We start with a nanobody that sits against a largely helical patch of its target, a low-complexity protein from an unclassified Nostoc.

Here is the target: MEITTEQLLTKYVAGERNFAGIDLKRATDTAGIELLKGANLRGINLRGANLHSADLKGVDLSRAELTGANLCSADLRGANLSEAILVGANLRSASLGSANLTCACLESANLIPI

And here is the starting nanobody: QVQLQESGGGLVQAGGSLRLSCAASGSISDVIILTWYRQAPGKQREWVATMLPDGRLNYASSVEGRFTLSRDNAKNTVYLQMNSLKPEDTAVYYCNLYQDDEGYWGQGTQVTVSS

The two are predicted to dock like this:
Amino acid sequence: MEITTEQLLTKYVAGERNFAGIDLKRATDTAGIELLKGANLRGINLRGANLHSADLKGVDLSRAELTGANLCSADLRGANLSEAILVGANLRSASLGSANLTCACLESANLIPI
Amino acid sequence: QVQLQESGGGLVQAGGSLRLSCAASGSISDVIILTWYRQAPGKQREWVATMLPDGRLNYASSVEGRFTLSRDNAKNTVYLQMNSLKPEDTAVYYCNLYQDDEGYWGQGTQVTVSS
């Protein structure tokens, strides 16, 4: 279930869309951070994925399936989350400055910093 | 199954130019991530530039505007054109190719920029 940022990006570009339940390995160097900056992950299925503390700045997650995803402490500044399904997602302490949440579904999402 | 060979390093005066090559042999995917790193003696490895599988080219701020990535698919080779070189660019330069859930490293090429 654990995958790297390189695996996520290369598999998505190759046409894979189902990443439900993955545990995204936290980037350990600058290249990992820059791999997803501005990346197109439109329509990706990340249902129940562990994205704790992920660097997702500027990423296109429009129409992404993120139901029940763990985005605690994730950096989503400038991300496009338009029309994303974030039902029950954990967004506690996430950074959302300039993120696009137009028509996103946030029912039961946790947005409270603790 | 994939081998990488860096070349094009050498000694150059400040302000000069070098073109590094990363030649790949073996079975090369259409979906790759190719990254240049550099490491100066006694320092941690530093990211330089990345060619992303969706066509984006990313550069470290220290080299942006001076270094340019390009690719020759017919030769399975990625180039790093390094212009306006500074003594701070002195390092061993390594290419890394990621495909099919595996990463591959070259042995590195030395770049030395004298003032």

Numbering runs sequentially along each chain, with no antibody scheme. In CDR1, the binder's V31 rests on target T10, V13 and A14, and its I33 on target E6, L9 and T10. P53 in CDR2 meets target L9 and V13. In CDR3, Y98 lies against target E6 and T10, while D101 forms a salt bridge with target K11. The framework adds Y37 on target A31 and W47 on target E34.

All structures here are modeled, so take every effect on binding as a prediction, not a measurement. Each step makes replacements in the best binder so far, which we'll call the template.

Our first step pairs Y98F with D101S, changing the tyrosine on target E6 and T10 and the aspartate that bridges to target K11. Predicted binding by this variant surpasses that of the template, and we carry both forward. F98 keeps the old contacts and adds target Q7, which S101 also touches, while the salt bridge goes. Binder Y37 gains a hydrogen bond to the backbone of target D29, and binder W47 reaches target I33. The ring may settle better without its hydroxyl, but we can't separate the two replacements.

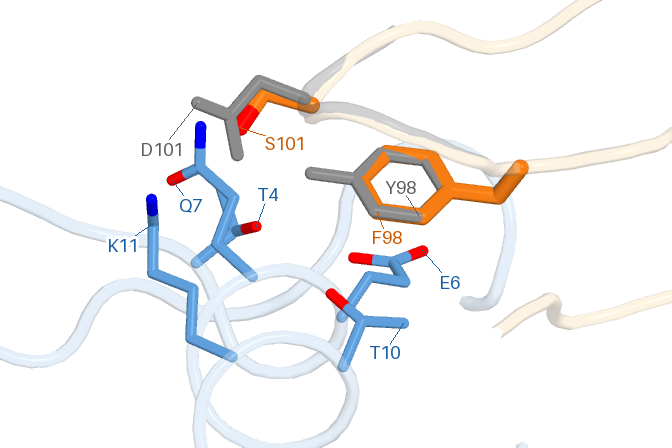
Y98F and D101S beside target E6, Q7, T10 and K11, with old side chains in gray, new ones in orange and target residues in blue. Here and below, any dashes link polar atoms that lie close in one sampled model; the description keeps to bonds found in a majority of the models.

Next come D54N and R56S in CDR2. D54 only grazes target L9, V13, A39 and N40, whereas R56 hydrogen-bonds to the backbone of target L35 and K37 and lies against G38 and A39. Under these replacements, the computed affinity moves sharply downward, and the template stays. The variant cannot be placed reliably on the target. Serine is probably too short to reach the backbone carbonyls that arginine serves, though D54N may contribute.

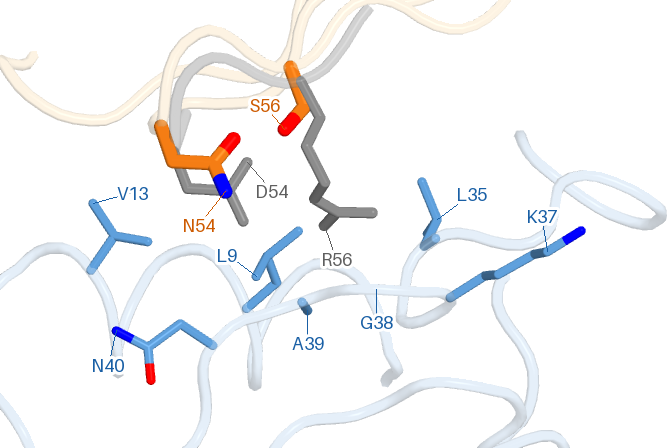
R56S and D54N, overlaid on the template's pose, near target L35, K37, G38, A39 and N40.

Now take I33N with R56D. Binder I33 touches target E6 and T10, and R56 holds the backbone of target L35 and K37. In the modeling, the pair appears to compromise binding severely, so we leave it. No dependable pose emerges. Either change could be responsible: asparagine puts a polar amide at a packing position, and aspartate cannot donate hydrogen bonds to carbonyls.

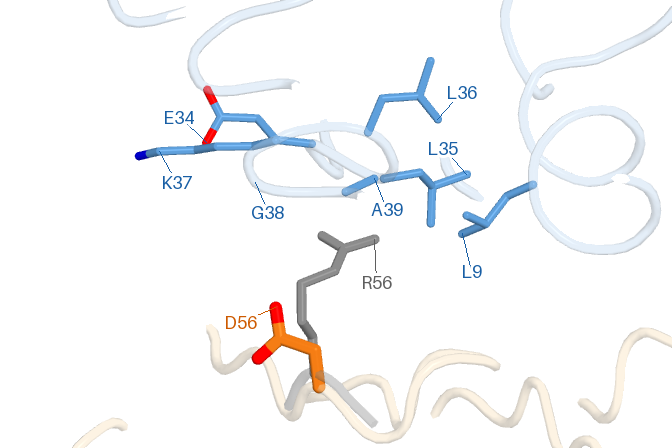
R56D, superimposed on the template's pose, beside target E34 through A39.

We stay in CDR2 for L52N and R56Q. L52 brushes target L9 and L35, near the arginine's bonds to target L35 and K37. This variant's affinity is estimated to be far lower than that of the template, and its position is uncertain. Glutamine can donate hydrogen bonds but lacks arginine's reach and charge. Losing R56 is becoming a common thread, although it has always had company.

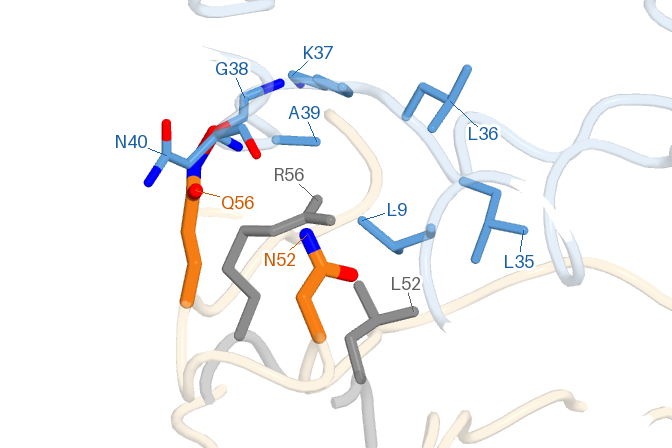
R56Q and L52N with target L9 and L35 through N40.

Back in CDR3, we try S101D and G103S. S101 lies against target Q7, and G103 has no lasting contact with the target. With these replacements, the predicted interaction is reinforced, and both enter the template. D101 keeps target Q7 and restores the salt bridge to K11, S103 makes no steady contact, and binder N58 gains a hydrogen bond to the backbone of target E34. The charge pair is a tempting explanation, but serine could also help by restraining the loop.

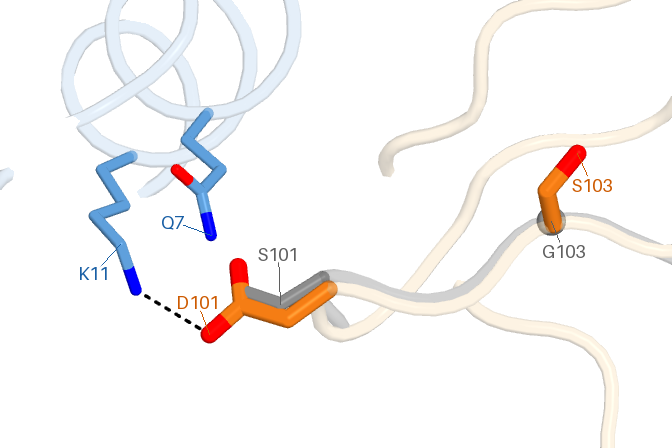
S101D and G103S, shown with target Q7 and K11.

The next step is F98T alone, replacing the ring that spans target E6, Q7 and T10. With F98T, the nanobody likely ranks far below the template as a binder, so F98 stays. We get no trustworthy pose to inspect. Presumably a small, branched, polar side chain cannot cover the stretch of helix that the ring covers.

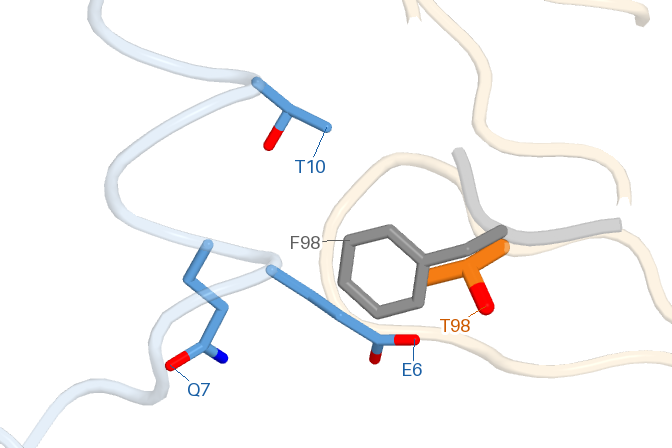
F98T facing target E6, Q7 and T10.

Consider V31M together with N58K. V31 sits on target T10, V13 and A14, and N58 bonds to the backbone of target E34. Modeled binding by this variant trails that of the template, and neither is kept. M31 loses target T10, while K58 lies against target E34 and bonds to the backbone of both E34 and K37. Meanwhile binder R56 loses its backbone bonds, and binder P53 leaves target L9. Lysine may be competing with the arginine, or methionine may be shifting the fit.

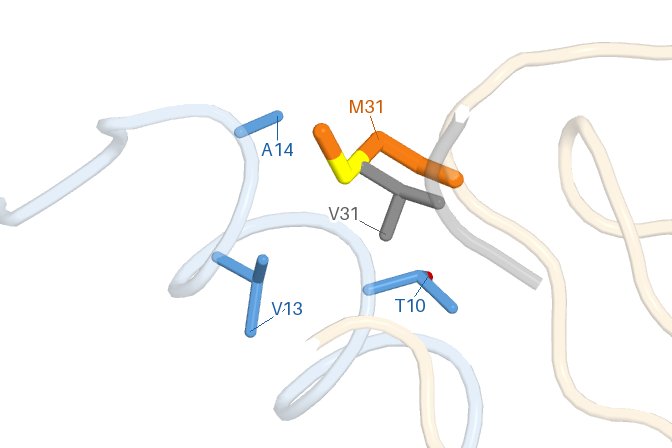
V31M next to target T10, V13 and A14.

Then we have D54S and R56Y. D54 skims target L9, V13, A39 and N40, and R56 engages target L35 and K37 through A39. Under this pair, the expected affinity drops steeply, and the template stands. S54 has no persistent contact, and Y56 merely brushes target K37. Binder I33 gains target L9, but binder V31 and P53 lose target A14 and L9, respectively. A rigid aromatic ring seems unable to reproduce arginine's hydrogen bonds, though the serine's share is unknown.

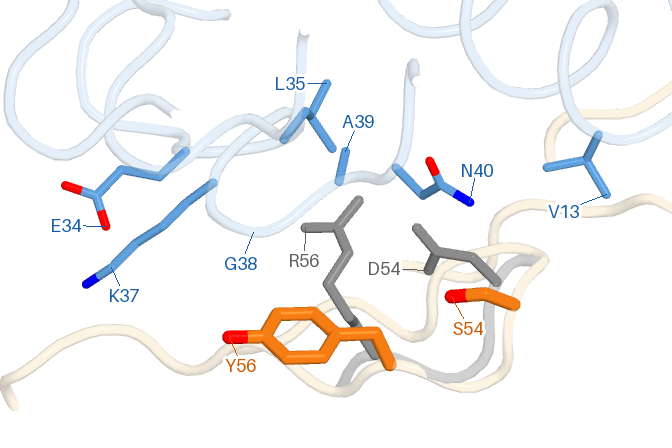
R56Y and D54S among target V13, L35, K37, G38, A39 and N40.

Now L52A trims a leucine that rests on target L35. By the calculation, L52A appears to boost binding, and it joins the template. A52 hardly reaches target L35, binder R56 loses its contact with target G38, and binder N58 loses its bond to target E34. These contacts don't explain the gain. Perhaps leucine was crowding the interface.

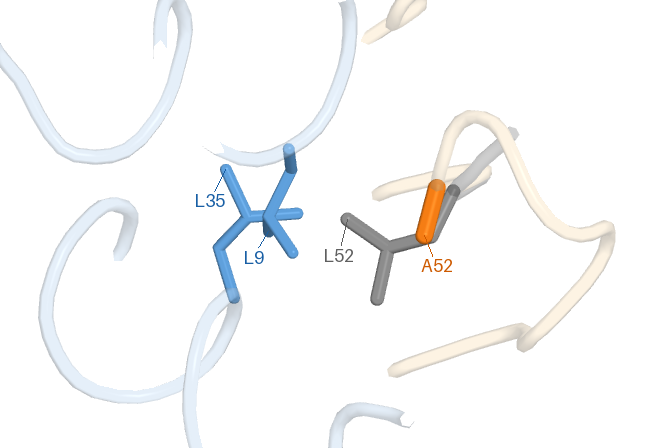
L52A beside target L9 and L35.

Our next pair is D54I and D101G. D54 lightly touches target V13 and N40, while D101 meets target Q7 and bridges to K11. The variant's affinity is estimated to be much lower than the template's, so we set it aside. It has no reliable placement. Isoleucine might distort the CDR2 turn, or glycine might cost a useful charge pair, and this step alone cannot tell us which.

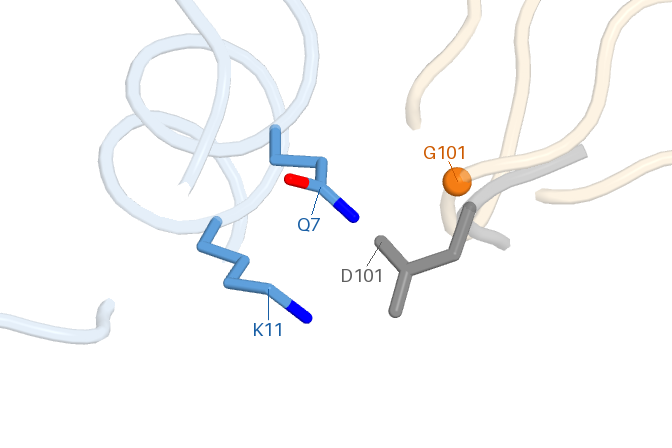
D101G, laid onto the template's pose, near target Q7 and K11.

V31I adds one carbon to the valine on target T10, V13 and A14. The modeled interaction is essentially undisturbed by it, and we keep valine. I31 touches the same target residues. Both side chains are hydrophobic and branch close to the backbone, so they probably fit this patch in much the same way.

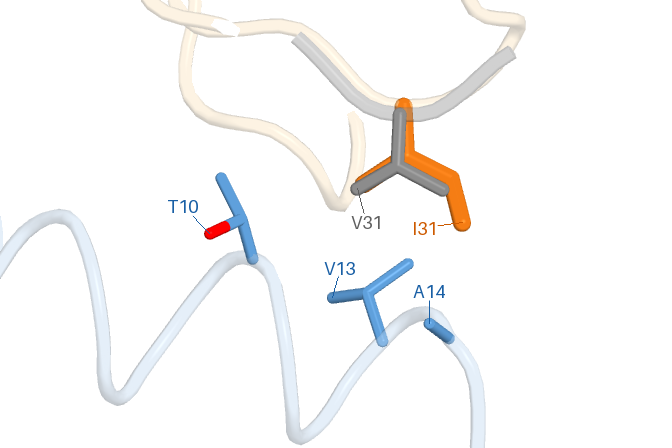
V31I against target T10, V13 and A14.

We turn to N58L, where the asparagine now only skims target E34 and L35. With N58L, the nanobody likely ranks above the template as a binder, and we carry it forward. L58 settles against target L35, while binder I33 loses a contact with that same residue. A plausible reading is that a hydrophobic neighbor suits the target's leucine better than an amide with no steady hydrogen bond to the target.

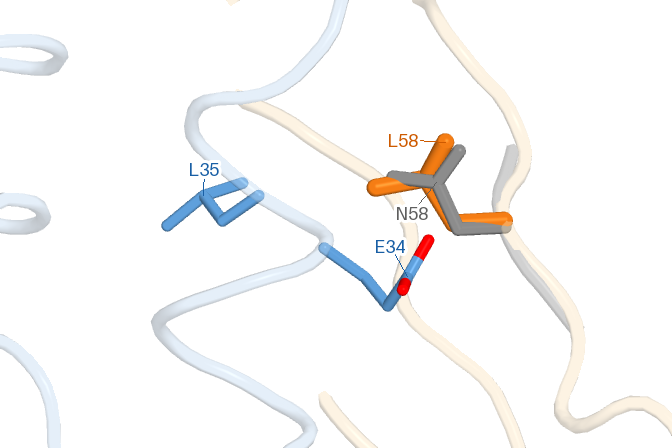
N58L alongside target E34 and L35.

Next, P53D and L58W change the proline on target L9, T10 and V13 and the leucine on target L35. Predicted binding by this variant falls far behind that of the template, which we retain. The pose is unresolved. Aspartate would bring charge to a mostly nonpolar patch and remove proline's rigidity, and tryptophan may be too bulky. Either could account for the loss.

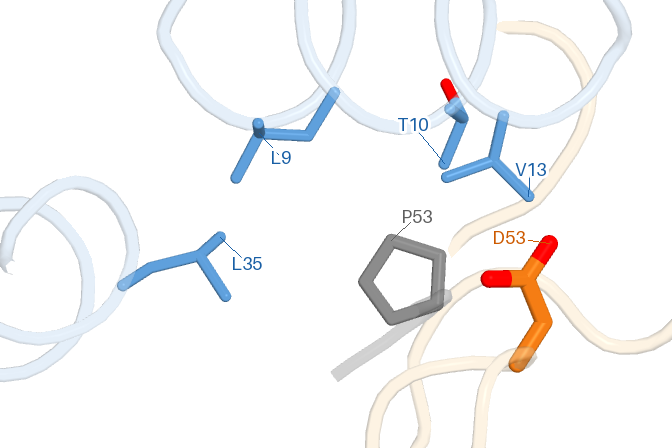
P53D, overlaid on the template's pose, with target L9, T10, V13 and L35.

F98M exchanges the ring on target E6, Q7 and T10 for a flexible chain. Under F98M, the computed affinity moves downward, and phenylalanine remains. M98 touches only target E6. That suggests hydrophobic character alone is insufficient here, and that the ring's breadth matters.

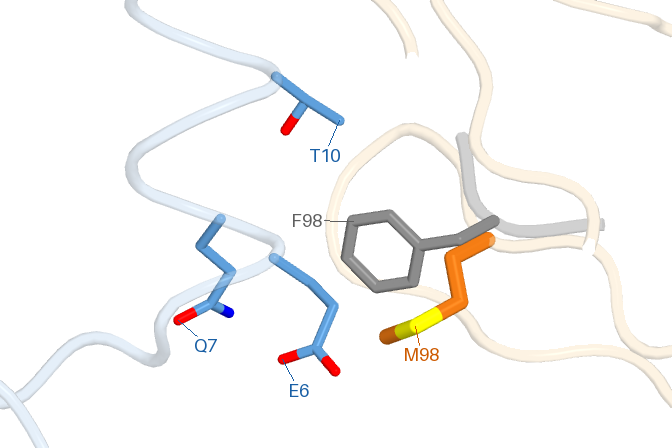
F98M by target E6, Q7 and T10.

Now we combine I33Y and D54N. Binder I33 rests on target E6 and T10, and D54 grazes target V13, A39 and N40. In the prediction, this pair appears to compromise binding heavily, and it is dropped. No convincing pose comes out. Tyrosine may be too large for the isoleucine's space, but we cannot exclude a cost from D54N.

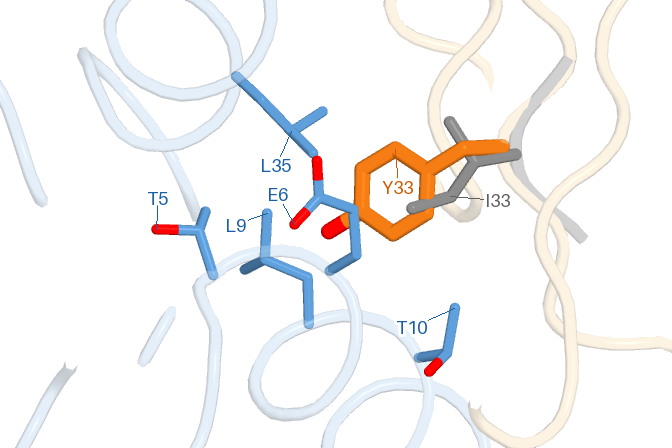
I33Y, superimposed on the template's pose, among target T5, E6, L9, T10 and L35.

I33F changes only that isoleucine on target E6 and T10. This variant's affinity is estimated to be far below the template's, so isoleucine stays. F33 keeps both contacts and adds target L9 and L35, but binder Y37 comes away from target A31. The ring may wedge the surfaces apart. Notice that touching more residues need not mean a better fit.

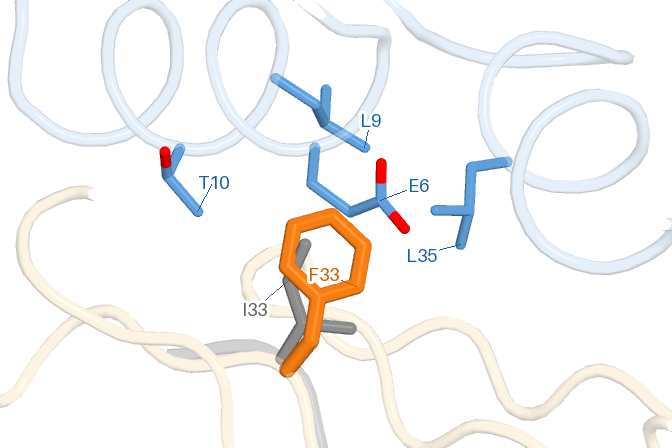
I33F amid target E6, L9, T10 and L35.

Here is D101G by itself, removing the side chain that meets target Q7 and K11. The predicted interaction is largely undisturbed, and the template keeps D101. G101 scarcely touches target Q7, and the salt bridge is gone. So that bridge seems dispensable, perhaps because water competes for the charges. This points toward D54I in the earlier pairing, although the template has since gained L58.

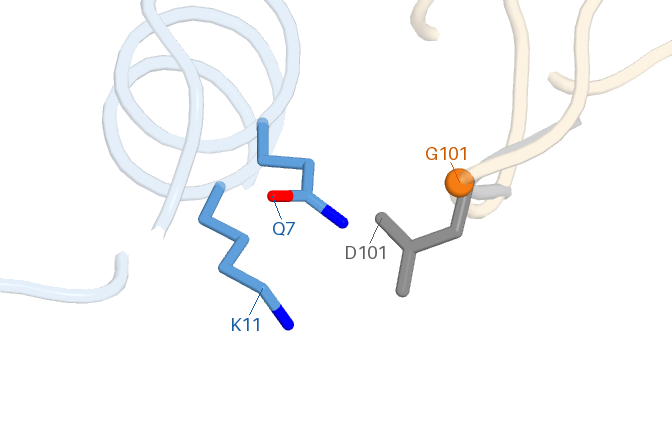
D101G opposite target Q7 and K11.

F98L puts a branched aliphatic chain in place of the ring on target E6, Q7 and T10. With F98L, the nanobody likely ranks below the template as a binder, and we keep F98. Like methionine, leucine retains only target E6, which again suggests that it takes a flat ring to span this surface.

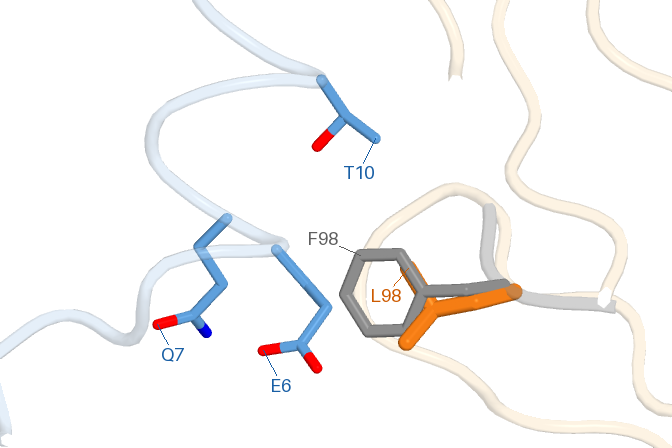
F98L near target E6, Q7 and T10.

That leaves our best design, carrying L52A, N58L, Y98F and G103S, with D101 back as it began. It has a confidently modeled interface and is predicted to bind far better than the starting nanobody.

Its sequence is: QVQLQESGGGLVQAGGSLRLSCAASGSISDVIILTWYRQAPGKQREWVATMAPDGRLLYASSVEGRFTLSRDNAKNTVYLQMNSLKPEDTAVYYCNLFQDDESYWGQGTQVTVSS

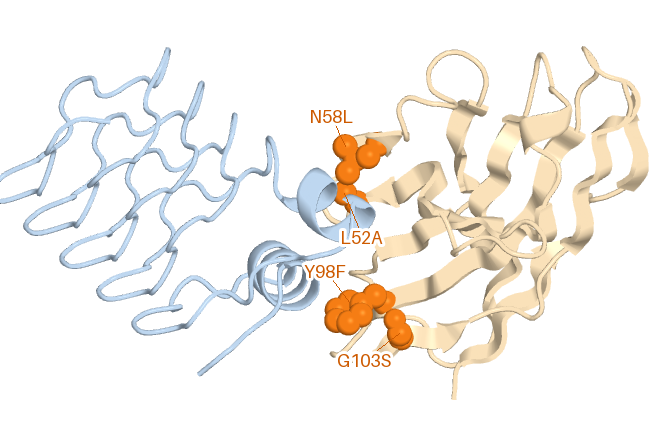
The whole final complex, with the target in pale blue, the binder in pale orange and side chains that differ from the start as orange spheres.

So what does this target want? Along its helix from E6 to A14, the predictions favor closely fitted nonpolar side chains on the binder: valine or isoleucine at 31, isoleucine at 33, proline at 53 and phenylalanine at 98. Around target L35 and the following loop, they favor a small alanine at binder position 52, leucine at 58, and arginine at 56 to hydrogen-bond with the backbone. The case for P53 and R56 rests on paired replacements. Binder Y37 and W47, never varied, cover target T30, A31 and E34, while the salt bridge from binder D101 looks optional.

The predictions argue against aromatic bulk at binder position 33, against giving up the ring at 98 or the arginine at 56, and, less certainly, against charge at 53 or isoleucine at 54.